Side-chain replacements in a nanobody against a bacterial copper-binding protein

The target is a copper-binding protein from bacteria, possibly one domain of a larger chain. The site under study is a face of beta strands and the loops around them.

Target sequence: MADGPVATGKTVSVPATTSGSKTLHVKMESTKFVPDEVTVETGTTIIWVNEDTVKHNVTSSDGSFQSEDLVKGGAYSFTFREPGTYEYTCTLHPPGMKGTVIVED

Starting nanobody (VHH) sequence: QVQLVESGGGLVQPGGSLRLSCAASGSISNFLAVGWYRQAPGEQRESVASMFVFGKTYYADSVKGRFTISRDNAKNTVALQMNSLKPEDTAVYYCHALGLEGDPSRNYWGQGTQVTVSS

Predicted complex (target, then binder):
Amino acid sequence: MADGPVATGKTVSVPATTSGSKTLHVKMESTKFVPDEVTVETGTTIIWVNEDTVKHNVTSSDGSFQSEDLVKGGAYSFTFREPGTYEYTCTLHPPGMKGTVIVED
Amino acid sequence: QVQLVESGGGLVQPGGSLRLSCAASGSISNFLAVGWYRQAPGEQRESVASMFVFGKTYYADSVKGRFTISRDNAKNTVALQMNSLKPEDTAVYYCHALGLEGDPSRNYWGQGTQVTVSS
Repeated sequence: MADGPVATGKTVSVPATTSGSKTLHVKMESTKFVPDEVTVETGTTIIWVNEDTVKHNVTSSDGSFQSEDLVKGGAYSFTFREPGTYEYTCTLHPPGMKGTVIVED
Repeated sequence: QVQLVESGGGLVQPGGSLRLSCAASGSISNFLAVGWYRQAPGEQRESVASMFVFGKTYYADSVKGRFTISRDNAKNTVALQMNSLKPEDTAVYYCHALGLEGDPSRNYWGQGTQVTVSS
């Protein structure tokens, strides 16, 4: 199996791994985050991968996470340890390129 | 501190093959991604191939079908098999790793190995 969980639509749950680590892949393509809204458990790591030819970044509204500008094929990851709603954007393509991570116990 | 050291670069004719290897000082099974980037003079560094912890392998469109990334956890190495090389593949190739325990957003880079494809 070459691919792990690929998030589609508005809400995605990621099964726990054997080690208890959970990961979720979010694409940056067509100047959008895909999916642009996810619900995850605490302890989940999200890996963003830029599949566009232009640069993108992942910048949270509250300052809790921020990537460098990512080239095509570049990736950024962050582990959400606290419940909450985390809004984020690509600062290179406002106002339409935004996403939300909902973190639950 | 994680160190990444590349080897296997060199000069090759078009149509030829090279195999790059990257030795890591820490366990590569602990990273969220491992892979290869390249940078030609005057160009931005681009991702060539990556293996992600979620099981996906990424290849740049320009190398699909010609390059194969692999890893050997026992030898703690990541390799890039490059077949059917073209002059456009000329670049410095960098080993890259994403994340490690406690800091999943941290990037680690090797110092690079030159690949030159010319007749």

No binding measurements lie behind this account; every structure and outcome was computed. Residues are numbered sequentially along each chain, with no antibody numbering scheme.

The starting binder met the site mainly through its CDR2 and CDR3 loops. From its framework, Ser47 touched the target's Gly73 and Asp61 formed a salt bridge with the target's Lys72. Each mutant was built on, and compared with, the best design so far, called the current lead.

1. Phe54Tyr + Gly55Arg + Tyr58Trp + Pro104Leu. In CDR2, Phe54 had packed on the target's His25 and Ile47 and shared a backbone hydrogen bond with its Gly4, Gly55 had grazed its Ala2, and Tyr58 had rested on its Gly73. In CDR3, the Pro104 backbone had hydrogen-bonded to target Ser77. Predicted affinity fell, and the mutant could not be placed reliably. Every replacement added bulk, so crowding is plausible, but none can be singled out.

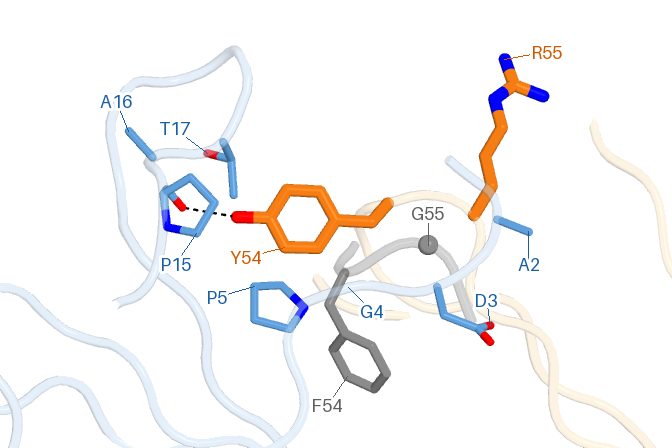
Phe54Tyr and Gly55Arg near target Ala2, Gly4 and Pro15, with old side chains gray, new ones orange and target residues blue. In every panel, a dashed line is a polar contact in that particular model; the text counts only contacts that most of the models share.

2. Lys56Asn + Leu98Ile. Lys56, in CDR2, had lain against the target's His25 and formed a salt bridge with its Glu51, while Leu98, in CDR3, had covered its Ala75. This pair brought a steep fall in predicted affinity, with no trustworthy binding mode. Asparagine may be too short to replace lysine's packing, and isoleucine's earlier branch may fit Ala75 poorly.

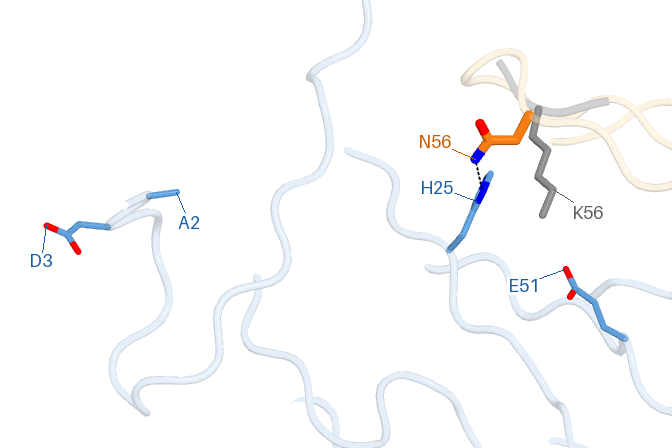
Lys56Asn with target Ala2, Asp3, His25 and Glu51.

3. Tyr58Gln. The binder's tyrosine had packed against target Gly73. With this replacement alone, predicted affinity fell sharply and the complex became uncertain. Glycine has no side chain, so it exposes backbone for a partner to lie against. A flexible, polar glutamine probably covers that surface less well than a largely nonpolar group.

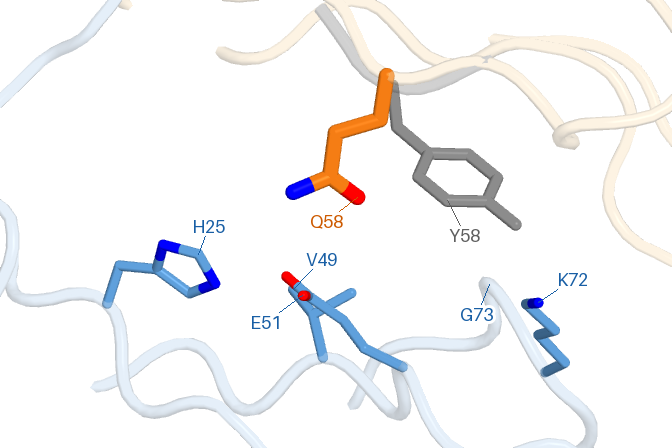
Tyr58Gln laid onto the earlier design's pose, with target Glu51, Lys72 and Gly73.

4. Phe52Asn + Phe54Leu + Lys56Val + Ser105Thr. Phe52, in CDR2, had covered the target's Ile47, Val49 and Ala75. Phe54 and Lys56 had both leaned on its His25, and Ser105, in CDR3, had touched its Tyr76. A large fall in predicted affinity followed, leaving no dependable contacts to inspect. Removing two rings and shortening the lysine likely stripped away much of CDR2's packing surface.

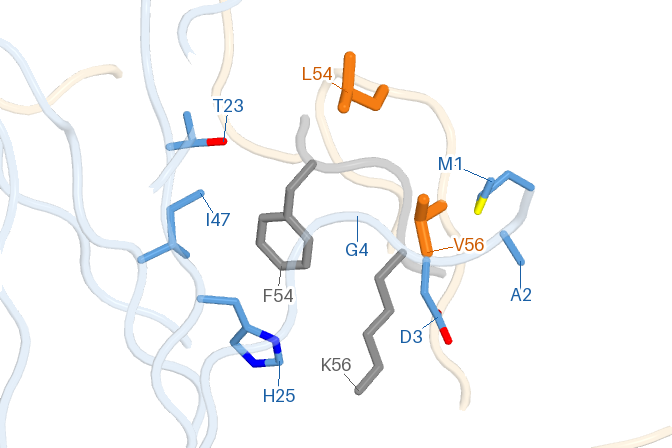
Phe54Leu and Lys56Val laid onto the earlier design's pose, with target Gly4, Thr23, His25 and Ile47.

5. Phe52Leu. The binder's ring had sat on the hydrophobic patch of target Ile47, Val49 and Ala75. Predicted affinity fell, and no convincing complex emerged. Since leucine is also hydrophobic, that property alone seems insufficient here; the patch probably needs the breadth of a ring.

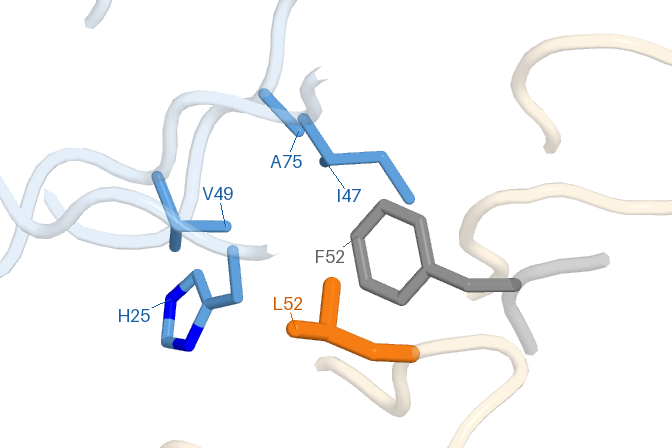
Phe52Leu with target His25, Ile47, Val49 and Ala75.

6. Tyr58His + Pro104Tyr. Tyr58 had rested on target Gly73, and Pro104 had offered its backbone to target Ser77. The mutant's predicted affinity fell far below the current lead's, and its placement was unresolved. Histidine's polarity may have hurt as glutamine's apparently did, although a bulky tyrosine in CDR3 could also be responsible.

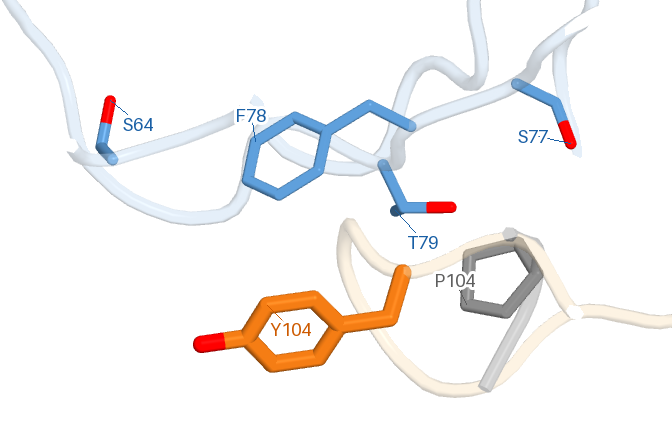
Pro104Tyr laid onto the earlier design's pose, with target Ser64, Ser77, Phe78 and Thr79.

7. Lys56His + Ser105Trp. Lys56 had contacted the target's His25 and Glu51, and Ser105 its Tyr76. Predicted affinity fell heavily, without a credible docked arrangement. Histidine lacks lysine's long, flexible stem, and tryptophan may be too large for serine's place beside the target strand.

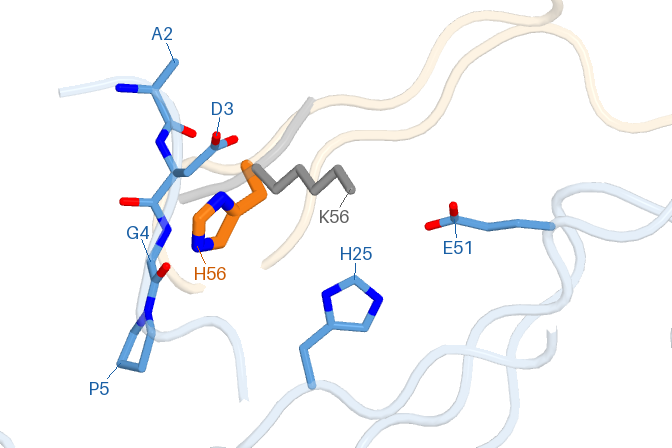
Lys56His laid onto the earlier design's pose, with target Asp3, Gly4, His25 and Glu51.

8. Phe54Leu + Ser105Ile. Phe54 had packed on target His25 and Ile47, and Ser105 on target Tyr76. The result was a deep fall in predicted affinity, and the binder had no well-defined position. Losing the flat ring or forcing a branched side chain against the strand could each account for it.

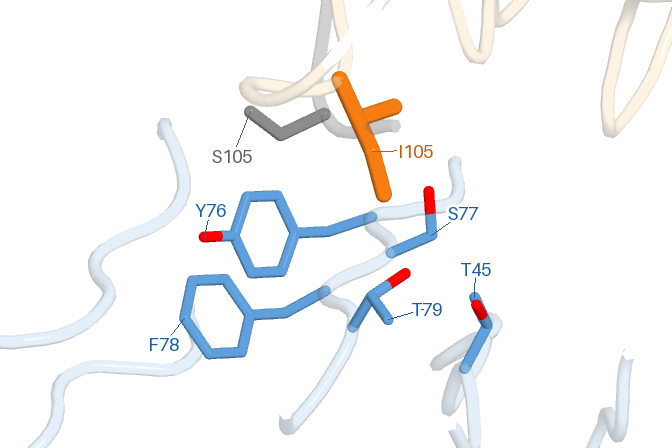
Ser105Ile laid onto the earlier design's pose, with target Tyr76, Ser77, Phe78 and Thr79.

9. Val53Tyr. This CDR2 valine had touched only the target's Thr23. Predicted affinity rose, and the mutant became the current lead. Tyr53 packed on target Thr23 and Ile47 and hydrogen-bonded to the Thr23 backbone. Elsewhere, binder Asn30 reached target Thr18, Pro104 reached target Thr45, Phe54 traded target Ile47 for Val49, and Ser105 left target Tyr76. The larger side chain probably filled unused space while adding a polar anchor.

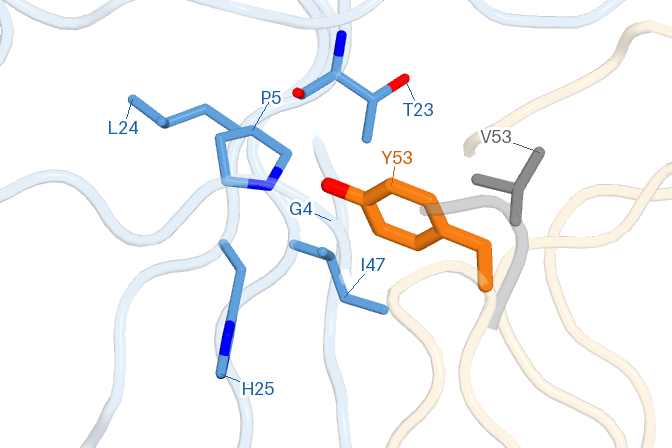
Val53Tyr with target Thr23, Leu24, His25 and Ile47.

10. Lys56Met + Arg106Lys. In the current lead, Lys56 had kept its salt bridge with target Glu51, while Arg106, in CDR3, had no lasting target contact. Predicted affinity rose strongly, and both replacements were carried forward. Met56 packed on Glu51, Lys106 made no steady contact, and binder Asn30 lost its hold on target Thr18. The salt bridge was evidently dispensable. A long, unbranched side chain may matter more than charge, which also fits the earlier asparagine, valine and histidine mutants, though Met56 was never tested alone.

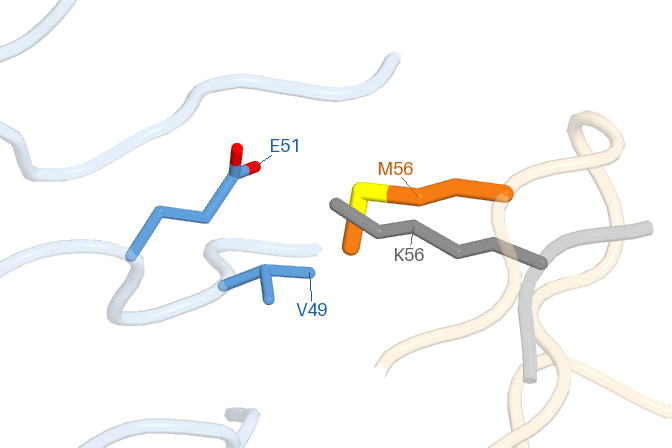
Lys56Met with target Val49 and Glu51.

11. Asn30Asp + Thr57Ile + Tyr58Phe + Pro104Asn. Asn30, in CDR1, and Thr57, in CDR2, had lacked steady contacts. Tyr58 had packed on the target's Lys72 and Gly73, and Pro104 had touched its Thr45 and bonded through the backbone to its Ser77. A rise in predicted affinity made this mutant the current lead. Asn104 hydrogen-bonded to target Tyr76 and packed on Tyr76 and Phe78, Phe58 kept tyrosine's contacts, and Asp30 and Ile57 formed no stable ones. Binder Phe52 gained packing on target Ile47 and Ala75, and Tyr53's hydrogen bond moved to the Thr23 side chain. Asn104 is a plausible contributor, but the credit cannot be divided.

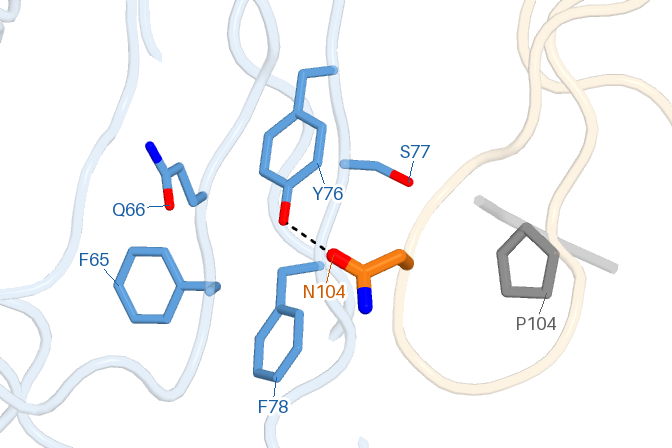
Pro104Asn with the old binder laid onto the new pose, beside target Tyr76, Ser77 and Phe78.

12. Leu100Lys. This CDR3 leucine had only brushed the target's Thr45, Ser77 and Thr79. Predicted affinity was essentially unchanged, so the current lead stayed. Lys100 packed on and hydrogen-bonded to Thr45, and binder Asp103 gained packing on target Arg81. These additions may merely have offset the cost of restraining a flexible, charged side chain and displacing its water.

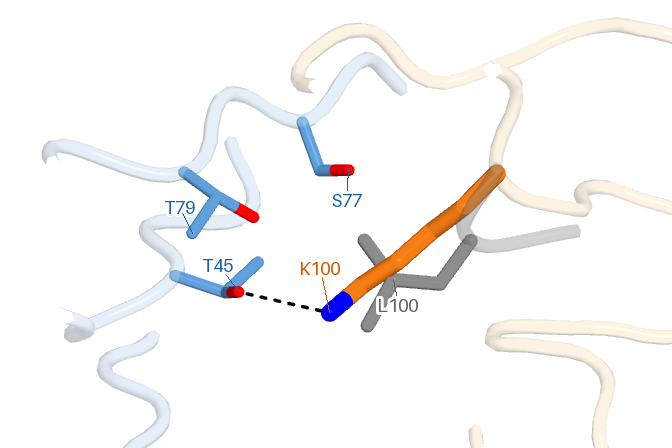
Leu100Lys with target Thr45, Ser77 and Thr79.

13. Phe54Thr + Leu98Tyr. Phe54 had lain on target His25 and Ile47, and Leu98 on target Ala75. Predicted affinity fell a long way, and the binding mode could no longer be trusted. Threonine offers much less surface than phenylalanine, while tyrosine may not fit the space that leucine filled.

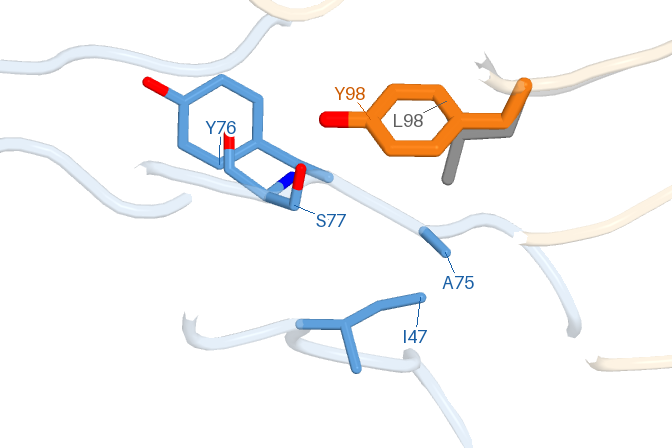
Leu98Tyr laid onto the earlier design's pose, with target Ile47, Ala75, Tyr76 and Ser77.

14. Phe31Leu + Phe58Val. Phe31, in CDR1, had made no persistent contact, and Phe58 had packed on target Lys72 and Gly73. Here predicted affinity rose, and both replacements were kept. Val58 retained those contacts, while Leu31 had no steady partner. New hydrogen bonds joined binder Asp30 to target Ser19, binder Ser50 to the target's Gly73 backbone, and binder Tyr53 to its Pro15 backbone, although Phe54 left target Ile47. Position 58 therefore needed no ring, and the smaller side chains may have let the binder settle more closely.

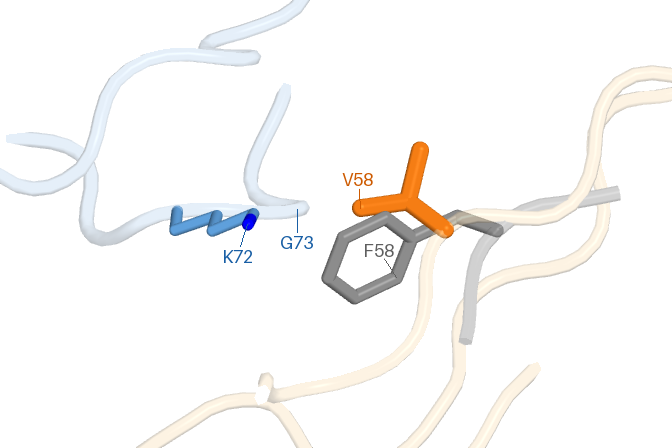
Phe58Val with target Lys72 and Gly73.

15. Val58Trp + Ser105Asn. Val58 had packed on target Lys72 and Gly73. Ser105 had by now been lying against target Ser77, hydrogen-bonded to its backbone through both main chain and side chain. Predicted affinity fell markedly. Trp58 kept valine's partners, and Asn105 touched target Tyr76 and hydrogen-bonded to Ser77, but the bonds to that residue's backbone vanished. Binder Phe54 regained target Ile47 as Leu32 lost it, and the Asp30 and Ser50 hydrogen bonds broke. Added bulk at either position may have shifted the binder.

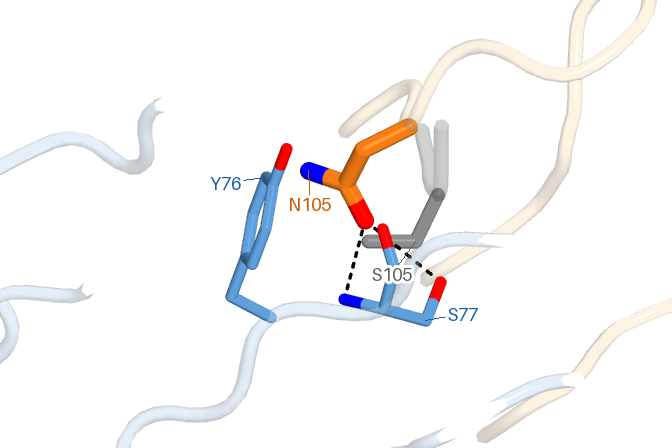
Ser105Asn with target Tyr76 and Ser77.

16. Phe54Ile + Gly102Asn. Phe54 had packed on target Val14 and His25, and Gly102, in CDR3, had skimmed target Thr79 and Arg81. The fall in predicted affinity was large. Ile54 touched only His25, Asn102 had no steady contact, and binder Tyr53 lost its interactions with target Pro15 and Thr23. The ring at 54 may help position its neighbour, though losing glycine's flexibility could also have contributed.

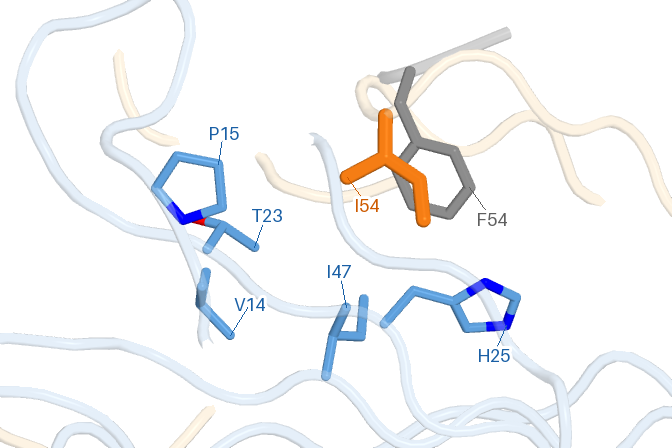
Phe54Ile with target Val14, Pro15, Thr23, His25 and Ile47.

The best design overall was mutant 14, which differed from the start by Asn30Asp + Phe31Leu + Val53Tyr + Lys56Met + Thr57Ile + Tyr58Val + Pro104Asn + Arg106Lys. Its predicted affinity was far higher, and its interface was modelled with confidence.

Final nanobody sequence: QVQLVESGGGLVQPGGSLRLSCAASGSISDLLAVGWYRQAPGEQRESVASMFYFGMIVYADSVKGRFTISRDNAKNTVALQMNSLKPEDTAVYYCHALGLEGDNSKNYWGQGTQVTVSS

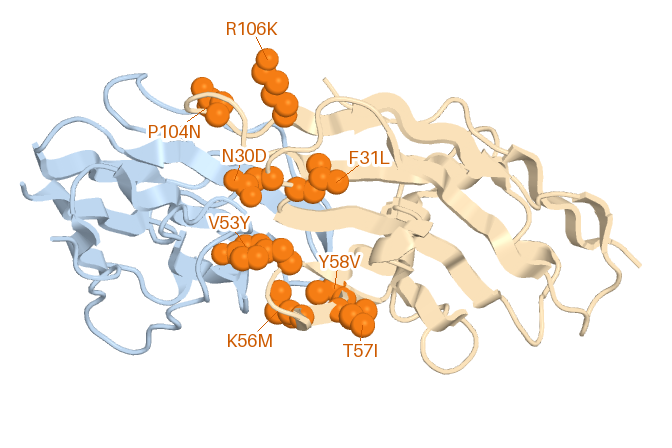
The whole final complex, with the target pale blue, the binder pale orange and side chains that differ from the start as orange spheres.

Against this target, the predictions favored a broad, largely nonpolar CDR2 surface. Phe52 covered target Ile47, Val49 and Ala75, Tyr53 combined packing with hydrogen bonds around target Thr23 and Pro15, and Phe54 lay on target Val14 and His25. Long, neutral Met56 spanned target His25, Val49 and Glu51, and a compact nonpolar residue suited position 58, against target Lys72 and Gly73.

In CDR3, they favored designs with Leu98 on target Ala75, Asn104 on target Tyr76 and Phe78, and a small Ser105 pairing with the target's Ser77 backbone. Binder Asp103 extended that pairing to target Thr79. Polar links completed the interface, joining binder Asp30, Gln44, Asp61 and Asp103 to target Ser19, Lys55, Lys72 and Arg81, respectively.

The predictions disfavored leucine at binder position 52 and glutamine at 58, each tested alone. Replacing Phe54 or Leu98, enlarging Ser105, and placing histidine or tryptophan at 58 always accompanied a predicted fall, but only in combinations, so those warnings are less certain.